# Nanobody swaps against a Salinisphaera plasmid stabilization system protein

The target was the plasmid stabilization system protein of Salinisphaera sp., possibly a single domain of it.

Target sequence: MQAAKLKPYPWKRLWRTFAAGTVVQIEFLRAARAEAREQAAYYQEIEAGLDECFIDELDRILALLSAYPAIGQRIAEDVRRLDLTGFPHAVVYRLEQGRLLILAISHHRRRPGYWRGRLSN

Starting nanobody (both chains numbered sequentially): DVQLVESGGGVVQPGGSLRLSCVASGYTLGITYEGWYRQAPGKEREKVAHINGGSKTKYADSAKGRFTISRDESKNTVYLQMNSLRPEDTAAYYCRAIQAEKGRFYWGQGTLVTVSS

Folding the sequences together gives this model.
């Protein structure tokens, strides 16, 4: 099996609504959304069920960020990161008034700061 | 080195129960994924159950309601409690552990379960 045979991972399965009882909205940049989908598809390919573990941990991190937006380590003026437990990824996000903008689901082996181009036109 | 060692297999009558254990050494369980798989003669290996780092569990349809996966982190052990066993459950049962952060995937040696009258 090669990458072209991986099923597209549906966004609804990756995303859960945090809207009940919260004022902080979480929004994904298109590139961050693609990274989450690609990693879920990869884990589904190598071990059925591991994709669900990845989604559960990502959902846990997003819920934590919705409740405590400033909990991530600051890595630039308005950009923070928070690592997933048990997976080699971090959520890189921009803390804005009224929302958290997810810039990347960053694999630890990616070049530091590769997502910076996503902040500009 | 990492080892996963299964035990608790044996011969039981239909309707019986067994508890399988998988003890890990060189690796701390409970981080990403532990699972139980089985392979009957002439069939492909199939997942029975898994438990993730947050202790969330999932079961194959054939196991729901009869089998329970659990983990005791103090003993570095994952269990499969199998109740209401059927002849169709006859298989070699394998422990699986995944440390996704390090890209490491492990299998145990297997333990044989035979359900026959």
């Amino acid at each position: 099996m090669q990458a072209a045979k991986l099923k597209p991972y549906p966004w609804k399965r990756l995303w859960r609504t945090f809207a009940a009882g919260t004022v902080v909205q979480i929004e994904f940049l298109r590139a961050a959304r693609a990274e989450a989908r690609e990693q879920a598809a990869y884990y589904q390919e190598i071990e059925a069920g591991l994709d669900e573990c990845f989604i559960d941990e990502l959902d846990r991190i997003l819920a934590l960020l919705s409740a405590y937006p400033a909990i991530g380590q600051r890595i630039a003026e308005d950009v923070r990161r928070l690592d997933l437990t048990g997976f080699p990824h971090a959520v890189v996000y921009r803390l804005e008034q009224g929302r958290l903008l997810i810039l990347a689901i960053s694999h630890h082996r990616r070049r530091p700061g590769y997502w910076r181009g996503r902040l500009s036109n | 080195d990492v080892q996963l060692v299964e035990s608790g297999g044996g011969v039981v009558q239909p309707g019986g129960s067994l508890r399988l254990s998988c003890v890990a050494s060189g690796y701390t369980l409970g981080i990403t994924y532990e699972g139980w798989y089985r392979q009957a003669p002439g069939k492909e290996r199939e997942k029975v159950a898994h438990i993730n780092g947050g202790s969330k569990t999932k079961y194959a349809d054939s196991a729901k309601g009869r089998f329970t996966i659990s983990r005791d982190e103090s003993k570095n052990t994952v269990y499969l409690q199998m109740n209401s066993l059927r002849p169709e459950d006859t298989a070699a049962y394998y422990c699986r552990a995944i440390q996704a952060e390090k890209g490491r995937f492990y299998w145990g040696q297997g333990t044989l379960v035979t359900v026959s009258s």

None of these nanobodies was made or assayed; all structures and effects on binding are computational predictions.

## Candidate 1: Y33Q + E101V

In the starting design, the first reference, binder Y33 in CDR1 rested on target G49, L50 and C53, while E101 in CDR3 lay against target F87 and P88. Swapping both was predicted to weaken binding greatly. No reliable complex emerged, and the reference was kept. The smaller side chains may have covered these largely nonpolar surfaces less well.

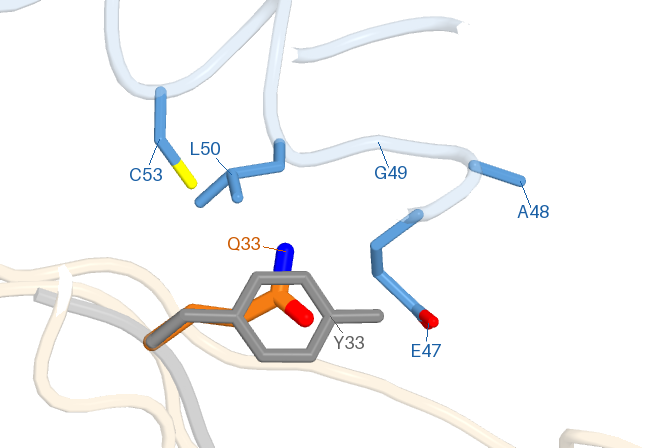
Y33Q near target G49, L50 and C53, with the old side chain gray, the new one orange and target residues blue. Dashes in these pictures mark polar contacts in a single prediction; the description keeps to bonds found in a majority of the models.

## Candidate 2: T32V + E101M

Binder T32 in CDR1 hydrogen-bonded to the target's G86 backbone and touched F87, which binder E101 also contacted along with P88. This pair was predicted to strengthen binding and became the reference. V32 packed against target G86 and F87, while M101 covered G86, F87 and P88 and formed a backbone-to-backbone hydrogen bond with G86. Nonpolar side chains probably suited this loop better, although the two contributions could not be separated.

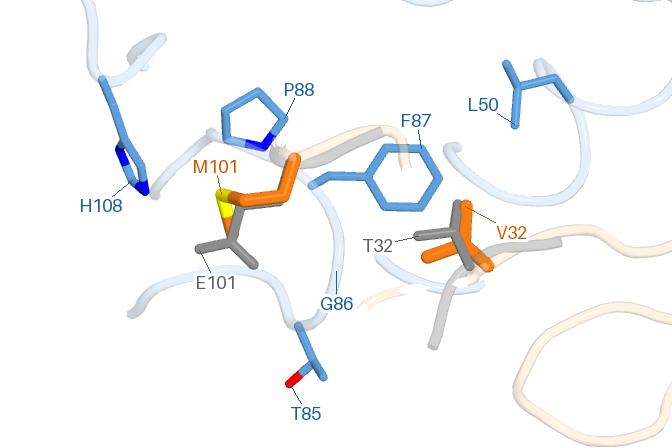
T32V and E101M beside target G86, F87 and P88.

## Candidate 3: G30Y + Y33N

Binder G30 in CDR1 only grazed target G86. Y33 now hydrogen-bonded to target E47 and leaned on E47, G49, L50 and C53. A large weakening of binding was predicted, and the swaps were dropped.

Y30 reached target G86, F87 and P88, but N33 kept only the E47 hydrogen bond. The nanobody shifted, gaining contacts with target Y43 and I46 while binder Y37, K47 and N52 lost hydrogen bonds to target E47, A48 and D56, respectively. The added contacts apparently could not offset these losses.

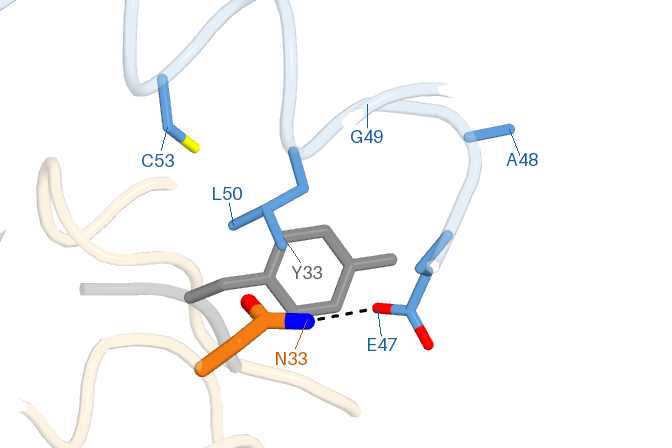
Y33N near target E47, G49, L50 and C53.

## Candidate 4: V32S + M101Y

Binder V32 and M101 shared target G86 and F87, with M101 extending to P88. The replacements were predicted to weaken binding sharply and were not retained. The model found no dependable arrangement, perhaps because serine offered too little nonpolar surface or tyrosine was too bulky and rigid.

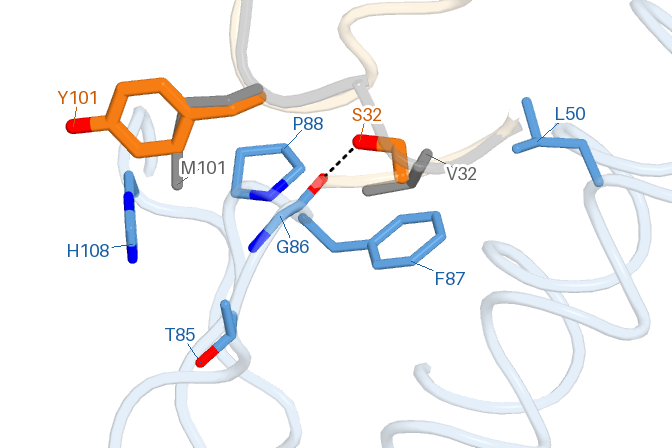
V32S and M101Y beside target G86, F87 and P88.

## Candidate 5: Y33A + M101R

Binder Y33 spanned target E47, G49, L50 and C53, and M101 lay along G86, F87 and P88. Binding was predicted to weaken greatly, leaving the reference unchanged. The complex could not be placed with confidence. Removing the ring, putting a charge on the nonpolar loop, or both might have been responsible.

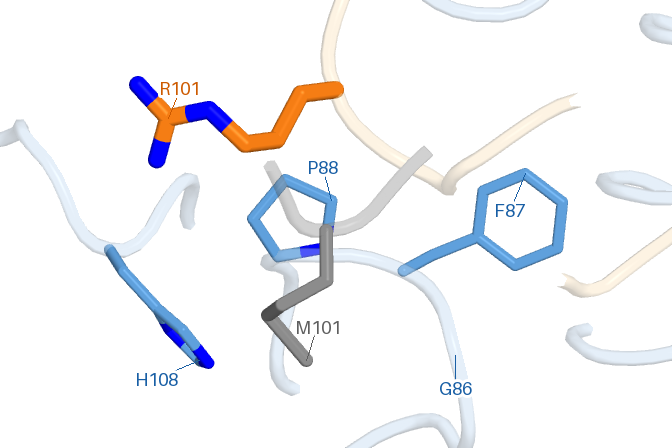
M101R near target G86, F87 and P88, with the variant overlaid on the reference pose.

## Candidate 6: Y33F + A100W

Binder Y33 supplied packing and a hydrogen bond to target E47, while A100 in CDR3 touched target F87. These swaps were predicted to weaken binding severely and were discarded. No credible pose was obtained. Phenylalanine lacked tyrosine's hydroxyl, but crowding by tryptophan was an equally plausible cause.

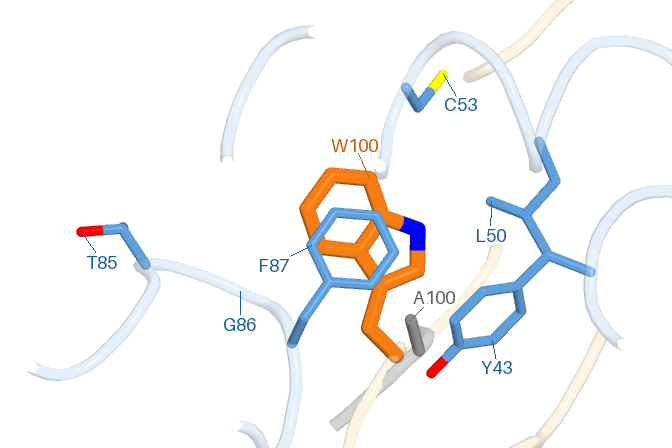
A100W near target G86 and F87, with the variant overlaid on the reference pose.

## Candidate 7: Y33W + I98N

Binder Y33 and the CDR3 residue I98 both pressed against target E47 and L50. The prediction was for greatly weakened binding, so the reference stood. The binding mode was unresolved. Tryptophan may have fitted poorly, and polar asparagine may have been a poor partner for the target's leucine.

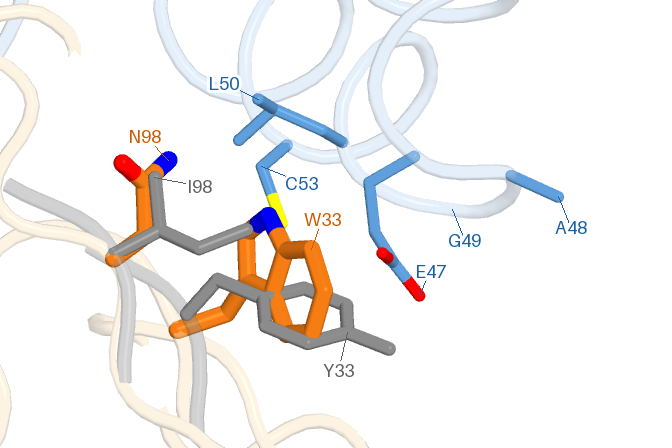
Y33W and I98N near target E47 and L50, with the variant overlaid on the reference pose.

## Candidate 8: Y33E + I98G

The same two binder residues, flanking target E47 and L50, were changed again. This combination was predicted to weaken binding substantially and was set aside. It gave no trustworthy complex. Glutamate could have repelled target E47, while glycine removed a packing side chain and may have loosened CDR3.

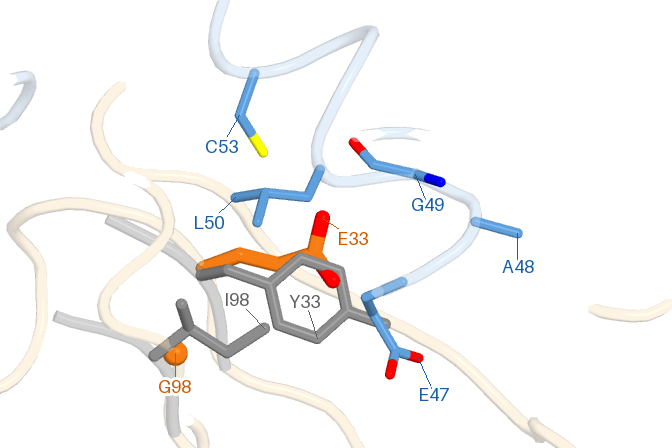
Y33E and I98G near target E47 and L50, with the variant overlaid on the reference pose.

## Candidate 9: Y33A + E34T

Binder Y33 contacted target E47, G49, L50 and C53, whereas its neighbor E34 had no stable target contact. Together, the swaps were predicted to weaken binding greatly and were not adopted. The pose was indeterminate. Loss of the tyrosine was the simplest explanation, though an indirect effect of E34T remained possible.

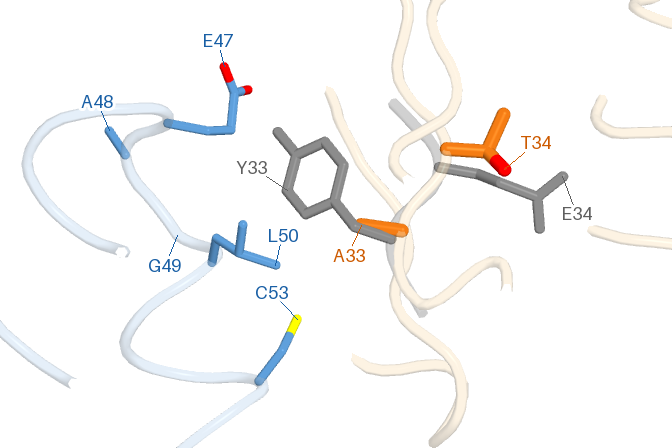
Y33A and E34T near target E47, G49, L50 and C53.

## Candidate 10: H50K + K56R

In CDR2, binder H50 brushed target G49 and E52. Binder K56 packed against and formed a salt bridge with target D56, close to the like-charged target R16. Binding was predicted to weaken drastically, and the reference remained. No reliable pose emerged, and the earlier contacts offered no clear explanation, since both new residues could in principle pair with the nearby acids.

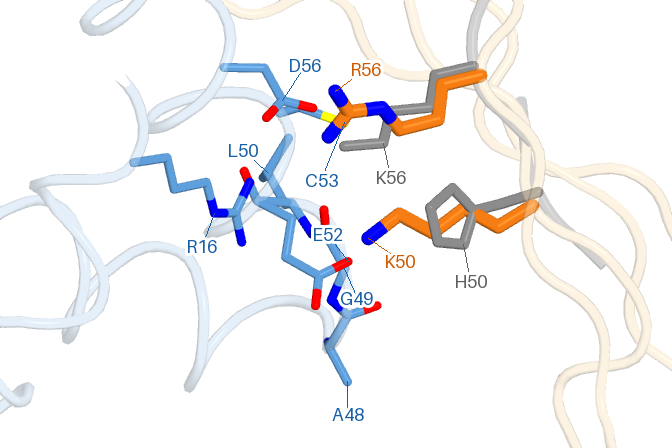
H50K and K56R near target R16, E52 and D56, with the variant overlaid on the reference pose.

## Candidate 11: N52F + A100P

Binder N52 in CDR2 touched target C53 and hydrogen-bonded to D56, while binder A100 sat against target F87. The swaps were predicted to strengthen binding, and both entered the reference.

F52 gave up the hydrogen bond but spread across target E52, C53 and D56, and P100 kept the F87 contact. Binder V32 now met target C53, which Y33 left while gaining a hydrogen bond to the target's A48 backbone. Binder K47 formed a salt bridge with target E47, and K56 was no longer close to target R16. Broader coverage of the helix, a stiffer CDR3, or both may have helped.

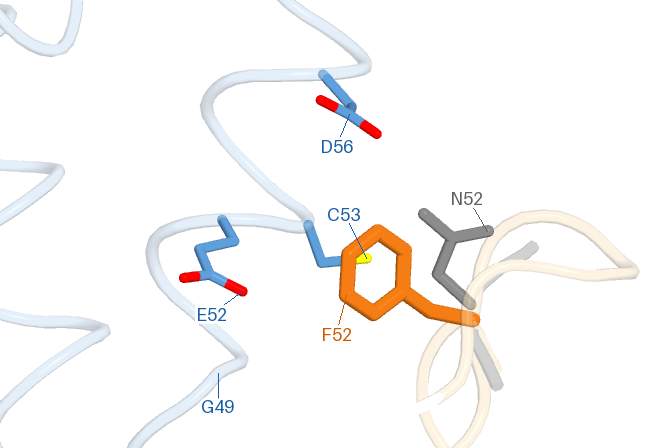
N52F beside target E52, C53 and D56.

## Candidate 12: G54N + Q99E

Neither binder G54 in CDR2 nor Q99 in CDR3 made a lasting target contact. Changing them was predicted to weaken binding greatly, and the reference was retained. No confident complex resulted, which direct contacts did not explain. The CDR2 turn may have needed glycine's flexibility, or the added negative charge may have been unfavorable near this acidic surface.

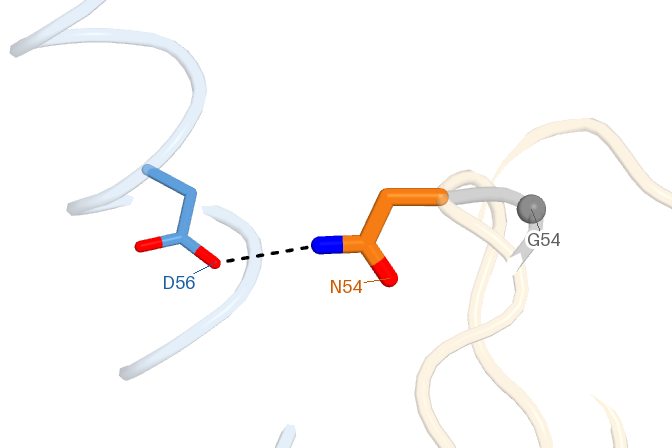
G54N near target D56.

## Candidate 13: V32T + F52Y

Binder V32 packed against target C53, G86 and F87, and F52 against E52, C53 and D56. The pair was predicted to weaken binding strongly and was not kept.

T32 only skimmed target G86, and Y52 retained just C53. Binder Y33 lost its packing against target G49, K56 its packing against D56, and M101 its backbone bond to G86. Each swap introduced a hydroxyl, suggesting that at least one of these sites preferred a fully nonpolar side chain.

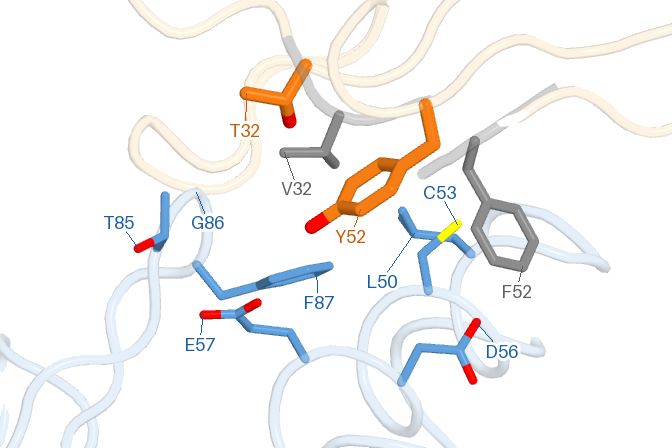
V32T and F52Y near target C53, D56, G86 and F87.

## Candidate 14: Y33A + E34T

This pair was revisited in the newer reference, where binder Y33 hydrogen-bonded to target E47 and the A48 backbone and packed against E47, G49 and L50. Binder E34 still lacked a stable contact. The swaps were predicted to weaken binding and were again left out.

This time a pose was obtained, with A33 scarcely reaching target L50 and T34 making no steady contact. Binder V32 gained target L50, and binder K47 and H50 added contacts with target E47. However, binder K47 lost its bond to target A48, and F52 and K56 lost packing against target E52 and D56, respectively. Neighboring residues seemed to compensate only partly for the missing ring.

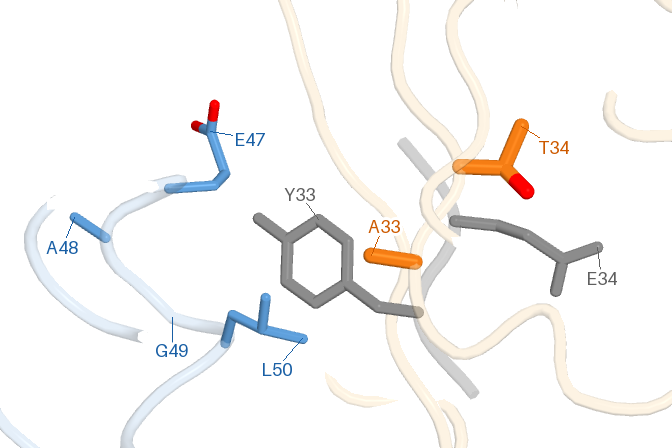
Y33A and E34T near target E47, A48, G49 and L50.

## Candidate 15: Y33A + G54N

Binder Y33 engaged target E47 through L50, while G54 had no regular partner. A large weakening of binding was predicted, and neither swap was carried forward. The complex could not be modelled reliably, possibly because the lost tyrosine contacts were compounded by an altered CDR2 turn.

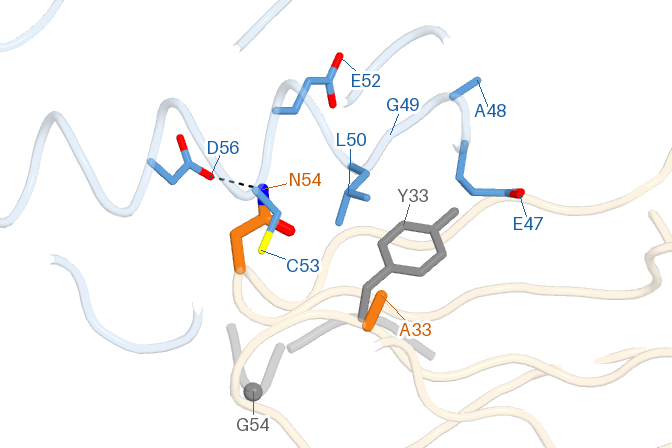
Y33A and G54N near target E47, L50 and D56.

## Candidate 16: G53S + G54N

Binder G53 and G54, adjacent in CDR2, made no persistent target contacts. Replacing both was predicted to weaken binding greatly, so the reference held.

S53 lightly touched target C53, N54 hydrogen-bonded to target D56, and binder F52 gained target G49. Meanwhile, binder V32 lost target C53, and Y33 lost its A48 bond and G49 packing. A reshaped turn may have disturbed the neighboring contacts.

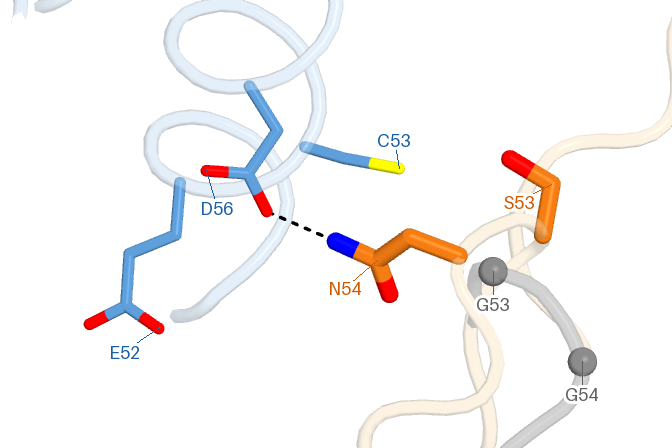
G53S and G54N near target E52, C53 and D56, with the reference binder overlaid on the new pose.

## Final design: T32V + N52F + A100P + E101M

Candidate 11 was the best overall. Its swaps were predicted to strengthen binding greatly relative to the start, with moderate confidence in the modelled interface.

Final sequence: DVQLVESGGGVVQPGGSLRLSCVASGYTLGIVYEGWYRQAPGKEREKVAHIFGGSKTKYADSAKGRFTISRDESKNTVYLQMNSLRPEDTAAYYCRAIQPMKGRFYWGQGTLVTVSS

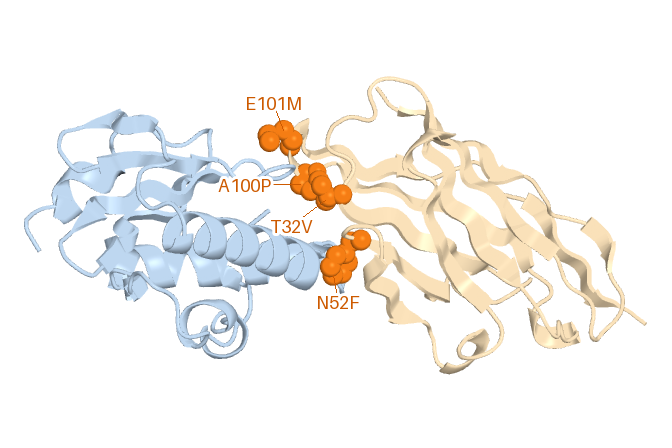
The final complex, with the target pale blue, the binder pale orange and side chains that differ from the start as orange spheres.

## What the predictions favored

The predictions favored nonpolar coverage of the target's G86, F87 and P88 loop by binder V32, P100 and M101, and an aromatic F52 across target E52, C53 and D56. Binder I98 and F105 supplied hydrophobic packing against target L50 and I46, respectively.

Target acids were met by complementary groups: E47 by salt bridges from binder K47 and R96 and hydrogen bonds from Y33 and Y37, and D56 by binder K56. Tyrosine appeared to suit position 33 because it combined packing with hydrogen bonding, and every candidate lacking it was predicted to bind more weakly.

The predictions argued against replacing binder Y33, I98 or the CDR2 glycines, adding hydroxyls at binder positions 32 and 52, combining H50K with K56R, or placing tryptophan at 100 or valine, tyrosine or arginine at 101. Because all swaps came in pairs, these preferences for individual positions remained inferences.